Scientist: The target is a bacterial DNA-binding transcriptional regulator, possibly just one domain, and the site is a mostly helical surface with adjoining loops.

Its sequence is: MTVDRSWRDPDTRALFSAVLTLETVDEAAIFFRDLCTRKEISDLSQRWAVVRQLDRGLPYRQISEVTGAATATITRINQWLRHGTGGYRLALSRIQSTPDGMTR

The starting minibinder, 89 residues long, is: GPEEQKIERAARKAADQSGILIRREVERQRRLKQQGGYDELAALDALDRLFDKIGKIAEAVFAGLTPDQQNKARDLFFKYVDETMAEAQ

Predicted structure:
């Protein structure tokens, strides 16, 4: 079997498949707690918090104060939100229930 | 007015500097795809480095602006970068 050079290799796909079995926040919490270090969870949580605040249109200073992220980091994440693979946009659209859709 | 001109000049400067990097990276990836050297993971790593540089450019260019001016400059900056990304692809 030829390994795909993308992030879709068998081990990566198996990880994503495991994530797809999770049905509640509590289930996700125990899985990621086993999988990740405290720092990894903190870093991922900060990135997602920045994404949510950017989607709400908050000023960068306010986002930095709320999330602890430096403004350069917020700008980098905003470029991913705007011009990345579409993954942030997909997740944001699915957790929102209205056209004005900003979720805290 | 003079304040709006200052904000627009800063946004344009940051976007122009960013645009050089954006066009270079897009062309580099295009060449790799044409020559059979394209690697999706490497391309995503390069994109992350590009976005990091763009963020640092904006931070440096906007450093002399007040917080309110920086917010306005960032709005224009992202509009100009969006246009550059669309044009380059």
């Amino acid at each position: 079997m030829t390994v795909d050079r993308s992030w879709r290799d068998p081990d990566t796909r198996a990880l994503f498949s495991a994530v797809l079995t999770l049905e509640t926040v509590d289930e996700a919490a125990i899985f990621f707690r086993d999988l990740c270090t405290r720092k990894e969870i903190s870093d991922l949580s900060q990135r997602w918090a920045v994404v949510r605040q950017l989607d709400r249109g908050l000023p960068y200073r306010q986002i930095s104060e709320v999330t602890g992220a430096a403004t350069a980091t917020i700008t980098r994440i905003n470029q991913w939100l705007r011009h990345g693979t579409g993954g942030y946009r997909l997740a944001l659209s699915r957790i929102q229930s209205t056209p004005d859709g900003m979720t805290r | 007015g003079p304040e709006e001109q200052k904000i627009e000049r800063a946004a344009r400067k940051a976007a122009d500097q960013s645009g050089i990097l954006i066009r270079r990276e897009v062309e580099r990836q295009r060449r790799l795809k044409q020559q059979g050297g394209y690697d999706e993971l490497a391309a995503l790593d390069a994109l992350d480095r590009l976005f990091d540089k763009i963020g640092k450019i904006a931070e440096a260019v906007f450093a002399g602006l007040t917080p309110d001016q920086q917010n306005k400059a960032r709005d224009l900056f992202f509009k100009y970068v969006d246009e550059t990304m669309a044009e380059a692809q």

How do they meet?

Colleague: Binder helix 2 lies against target W7, R76, Q79 and W80, while helix 3 reaches from target P59 and Y60 to R82 and H83. All structures and outcomes here are computed, so experiments might disagree.

Scientist: Does F78N in the binder raise, lower or preserve binding?

Colleague: It raises predicted binding greatly. On helix 3, phenylalanine contacts target Y60, T75, N78, Q79 and R82, whereas asparagine rests against R82 alone. A small amide may suit this largely polar patch better than a bulky ring. This variant becomes the parent sequence, the base for further substitutions.

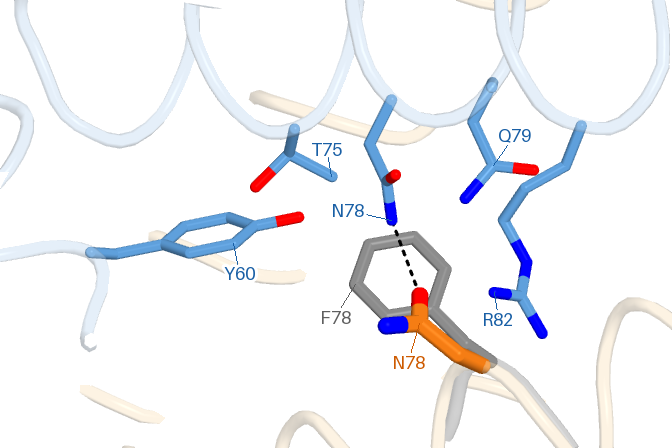
F78N beside target Y60, T75, N78, Q79 and R82, with the old side chain gray, the new one orange and target residues blue. In every panel, a dashed line is a polar contact in that particular model; some don't hold up in repeat predictions, and the text doesn't count them.

Scientist: How does affinity change with R74V?

Colleague: Predicted affinity rises, and the substitution is kept. Both side chains lie against target Y60 from helix 3, so the contacts don't explain the gain. Removing a positive charge near target R61 may help.

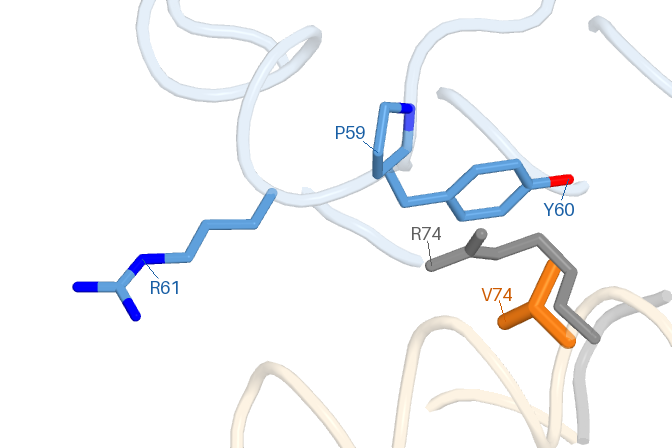
R74V beside target P59, Y60 and R61.

Scientist: Is F51Y a neutral change?

Colleague: Yes, it is predicted to be neutral, and F51 stays. On helix 2, phenylalanine nestles among target R76, Q79, W80 and H83. Tyrosine keeps the first three and hydrogen bonds to the H83 backbone, while binder I54 loses target Q79, perhaps an even trade.

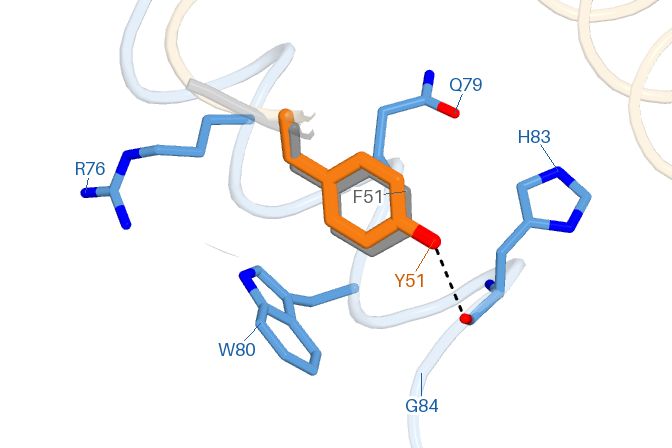
F51Y among target R76, Q79, W80 and H83.

Scientist: Is binding lower or higher after K56D?

Colleague: Neither; computed binding is essentially the same, so K56 remains. Either residue only grazes target A72 from helix 2. Elsewhere, gains such as a salt bridge from binder D52 to target R76 may offset lost hydrogen bonds to target Q79 and W80.

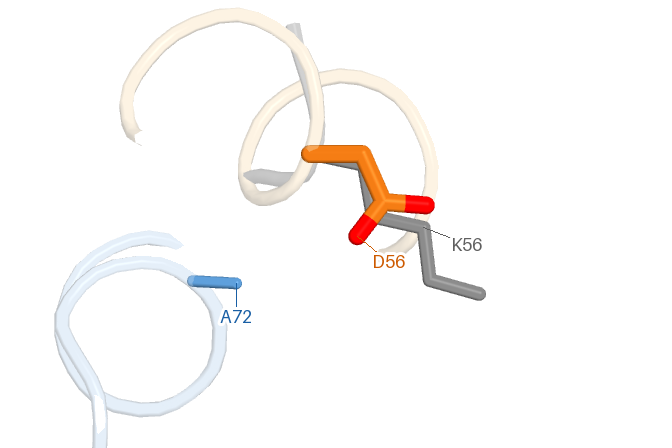
K56D near target A72.

Scientist: Does F51Q hold the target more firmly than the parent sequence does?

Colleague: No, far less firmly in the prediction, and it is dropped. The variant cannot be placed reliably, so its contacts are unknown. A flexible amide probably cannot replace the ring against target W80 and its neighbors.

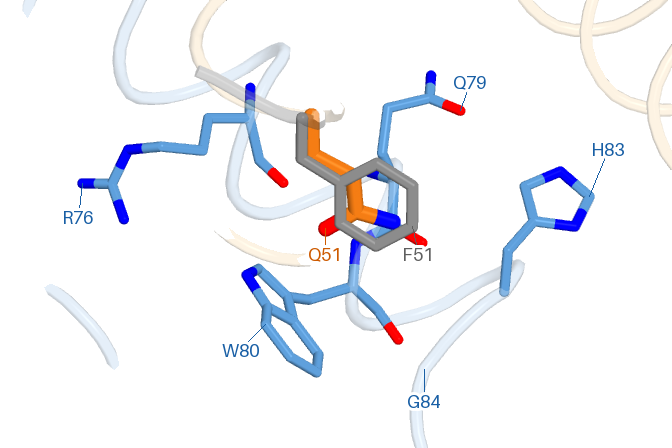
F51Q laid onto the parent's pose, with target R76, Q79, W80 and H83.

Scientist: What does Q70H do to binding?

Colleague: It preserves predicted binding. Glutamine on helix 3 hardly reaches target T71, while histidine rests against it and adds a hydrogen bond. That bond may merely replace one to water. The parent sequence keeps Q70.

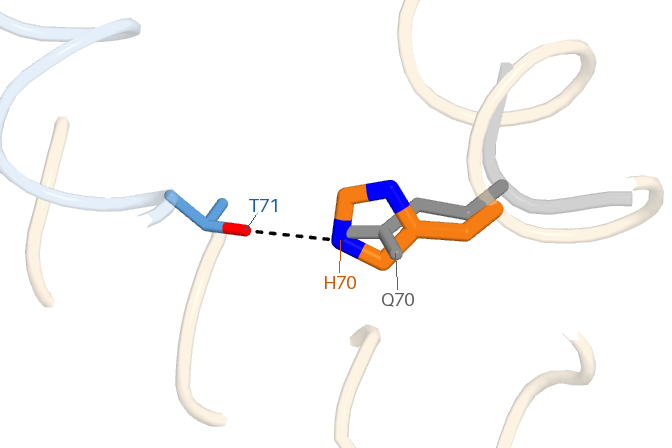
Q70H near target T71.

Scientist: What happens to affinity with D82S?

Colleague: Predicted affinity falls sharply. Aspartate on helix 3 forms a salt bridge with target R82, and both hydrogen bonds to and leans on target H83. Serine hydrogen bonds to both but lacks the charge and the packing, which likely explains the drop. D82 stays.

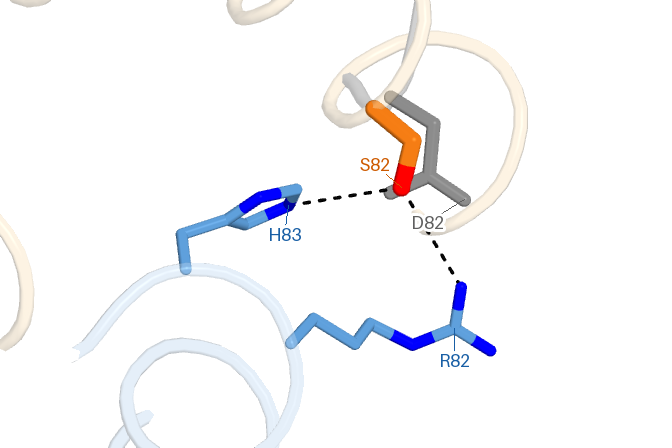
D82S beside target R82 and H83.

Scientist: Is F51A neutral for binding?

Colleague: No, it is predicted to be highly detrimental, and is set aside. No dependable bound arrangement emerges. Presumably a methyl group leaves most of the ring's space between target R76, Q79, W80 and H83 empty.

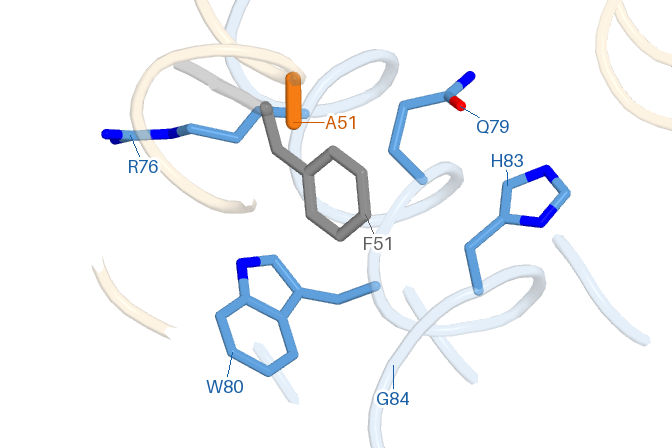
F51A with target R76, Q79, W80 and H83.

Scientist: And with F51L, is binding lower or higher?

Colleague: Much lower, as modelled, so the parent sequence stands. Leucine touches target Q79 and W80 but misses R76 and H83. Binder D48 also loses its hydrogen bond to target W80, and binder I54 its contact with target Q79. Hydrophobicity alone seems insufficient without a broad, flat ring.

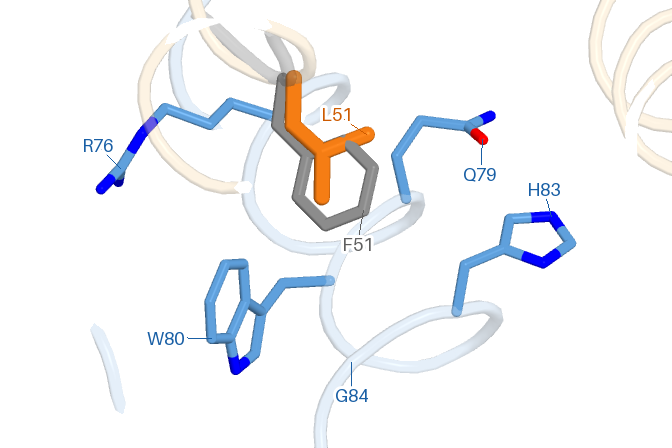
F51L with target R76, Q79, W80 and H83.

Scientist: I'm curious whether D82Q leaves the target bound more firmly.

Colleague: No, less firmly by prediction, and it isn't kept. Glutamine lies against target H83 and hydrogen bonds to target R82, but the salt bridge is gone. The retained packing may be why it suffers less than serine, while both results point to the value of the negative charge.

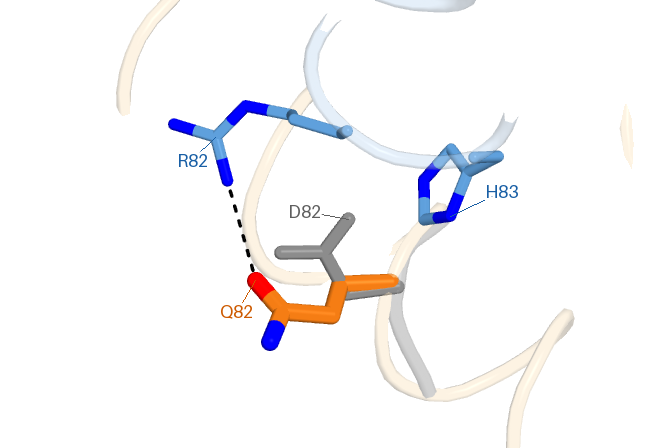
D82Q beside target R82 and H83.

Scientist: Does V81R raise, lower or preserve binding?

Colleague: It lowers predicted binding greatly, so V81 stays. Valine on helix 3 only brushes target Q79 and H83. Arginine makes fuller contact with H83, but binder N78 loses a hydrogen bond to target Q79. A long, positive side chain may crowd this spot or repel nearby target R82.

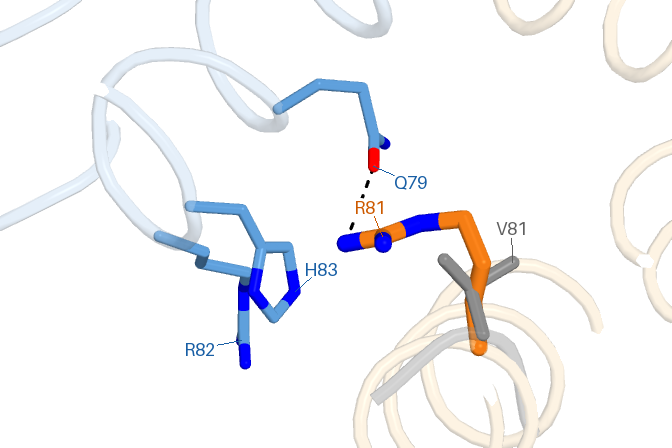
V81R near target Q79, R82 and H83.

Scientist: How does affinity respond to A42E?

Colleague: Predicted affinity holds steady. Neither residue at this helix 2 position makes lasting contact with the target, so the new charge probably has little to act on. The parent sequence is unchanged.

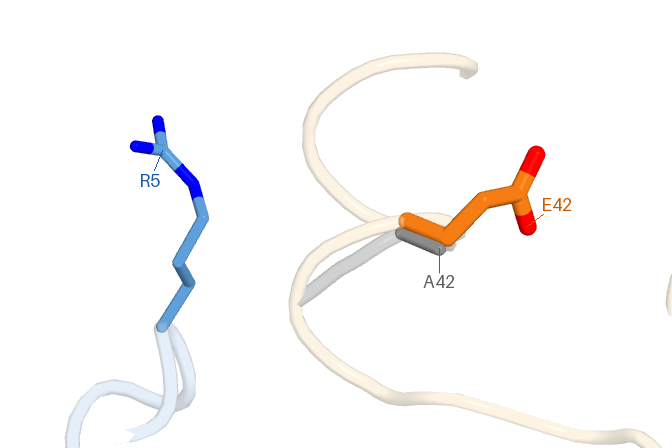
A42E with target R5.

Scientist: Is F51H a neutral substitution?

Colleague: No, it is strongly detrimental to modelled binding, and F51 remains. Histidine contacts target Q79 and W80, even hydrogen bonding to W80, but loses target R76 and H83. Its ring is aromatic, yet apparently too small or too polar to do what phenylalanine and tyrosine do.

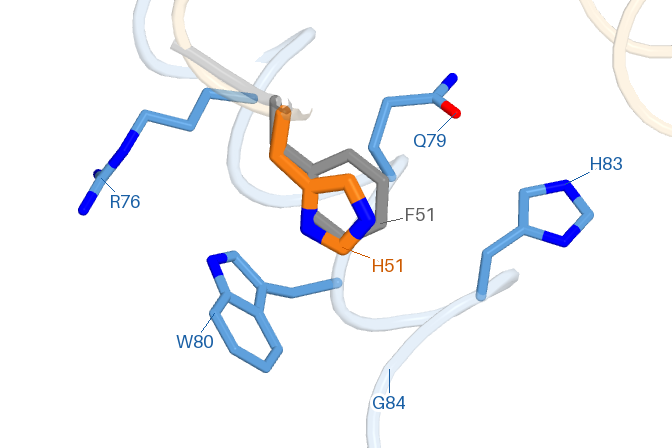
F51H with target R76, Q79, W80 and H83.

Scientist: Does binding end up lower or higher with M85W?

Colleague: Higher, in the prediction, and W85 joins the parent sequence. Like methionine, tryptophan lies against target H83 from helix 3, and it adds a hydrogen bond to target Q79. An indole offers both a flat face and a donor, which plausibly suits that pair. Other contacts shift too: binder D68 gains a salt bridge with target R61, while binder L47 and D48 lose interactions with target W80, so the cause may not be purely local.

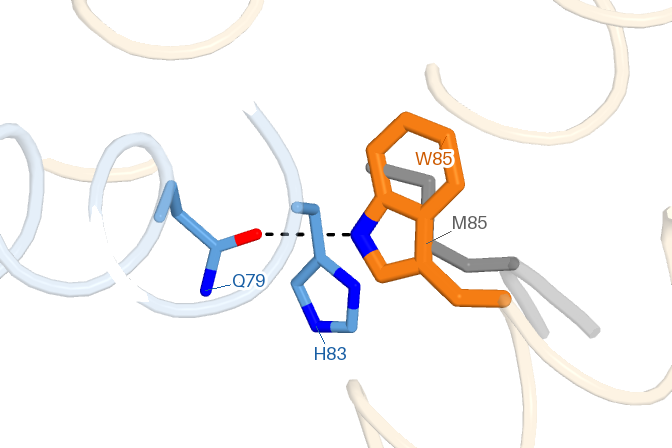
M85W beside target Q79 and H83.

Scientist: Is the target held more firmly with F77Y?

Colleague: No, it is expected to be held less firmly, so F77 stays. Phenylalanine on helix 3 sits against target T75, which tyrosine scarcely meets, and the bridge from binder D68 to target R61 disappears. The added hydroxyl may push the ring out of place.

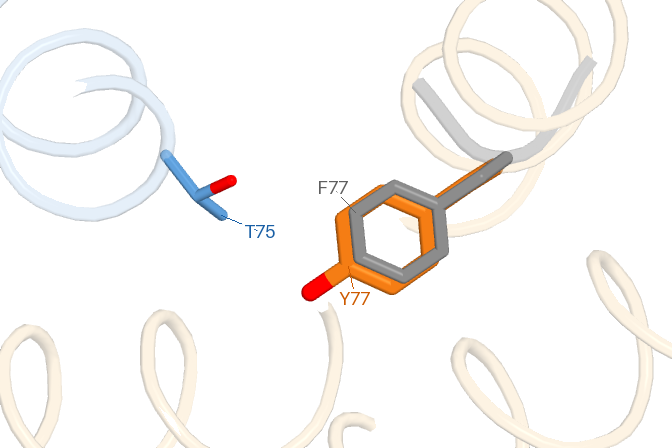
F77Y near target T75.

Scientist: Which way does V74Y move binding, if at all?

Colleague: It raises predicted binding and is carried forward. Valine contacts only target Y60, while tyrosine also reaches target T71 and hydrogen bonds to it. An uncharged ring spanning both seems to suit this spot better than valine or arginine. Elsewhere, binder L47 and D48 regain their interactions with target W80, and D48 bridges to target R76, although some contacts go, including binder D68 with target R61.

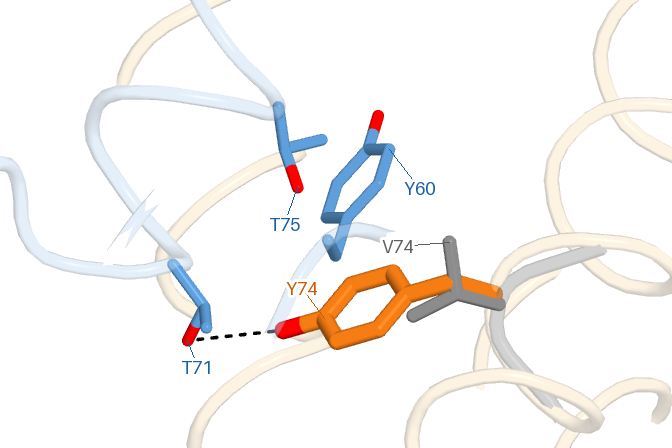
V74Y beside target Y60, T71 and T75.

Scientist: What is the effect of N71L on affinity?

Colleague: Predicted affinity falls steeply, and N71 is retained. From helix 3, asparagine touches target P59 and R61 and hydrogen bonds to target Q62 and the backbone of Y60 and R61. Leucine keeps only the R61 contact. It is similar in size, but its side chain cannot hydrogen bond, so losing that network is the likely cause.

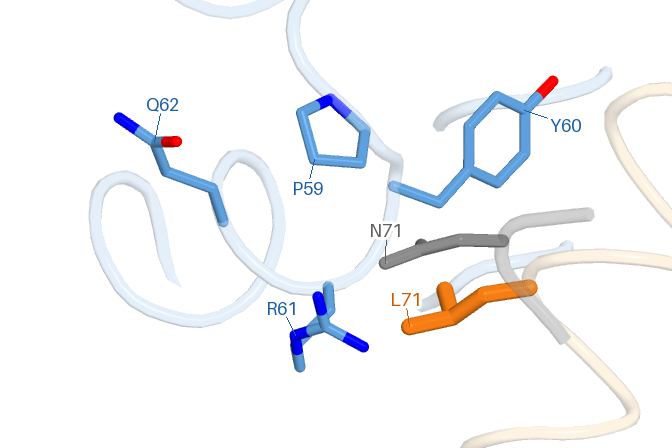
N71L beside target P59, Y60, R61 and Q62.

Scientist: Which variant ranks best overall?

Colleague: The one carrying F78N, M85W and Y74, reached through R74V and then V74Y. Its predicted binding is far better than the start's, and its interface is modelled with confidence.

Its sequence is: GPEEQKIERAARKAADQSGILIRREVERQRRLKQQGGYDELAALDALDRLFDKIGKIAEAVFAGLTPDQQNKAYDLFNKYVDETWAEAQ

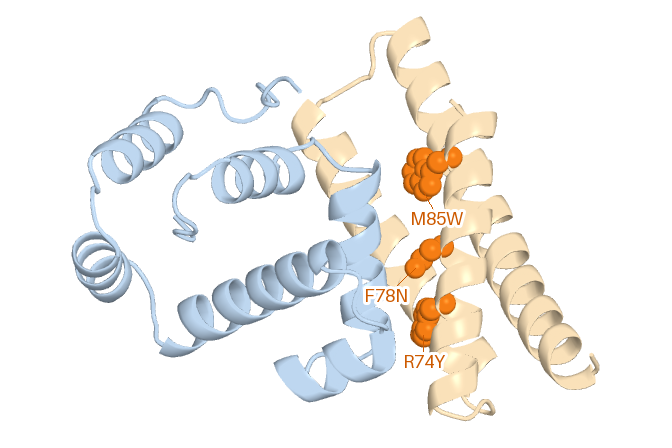
The final complex, with the target pale blue, the binder pale orange and side chains that differ from the start as orange spheres.

Scientist: So what does this target want from a binder?

Colleague: On binder helix 2, the predictions favor phenylalanine or tyrosine at 51, set among target R76, Q79, W80 and H83. Around it, binder leucines 41, 44 and 47 cover target W7 and W80, and D48 pairs with target R76, though no substitution tests those positions.

On helix 3, they favor asparagine at 71 for the target backbone at Y60 and R61, tyrosine at 74 across target Y60 and T71, and a small polar residue such as asparagine at 78. Aspartate at 82 answers the charge of target R82, and tryptophan at 85 engages target Q79 and H83.

They argue against smaller or nonaromatic residues at binder position 51, uncharged ones at 82, leucine at 71, tyrosine at 77, phenylalanine at 78 and arginine at 81. The substitutions at 42, 56 and 70 matter little. Overall, the predictions favor matching each patch's shape and polarity over simply adding contacts.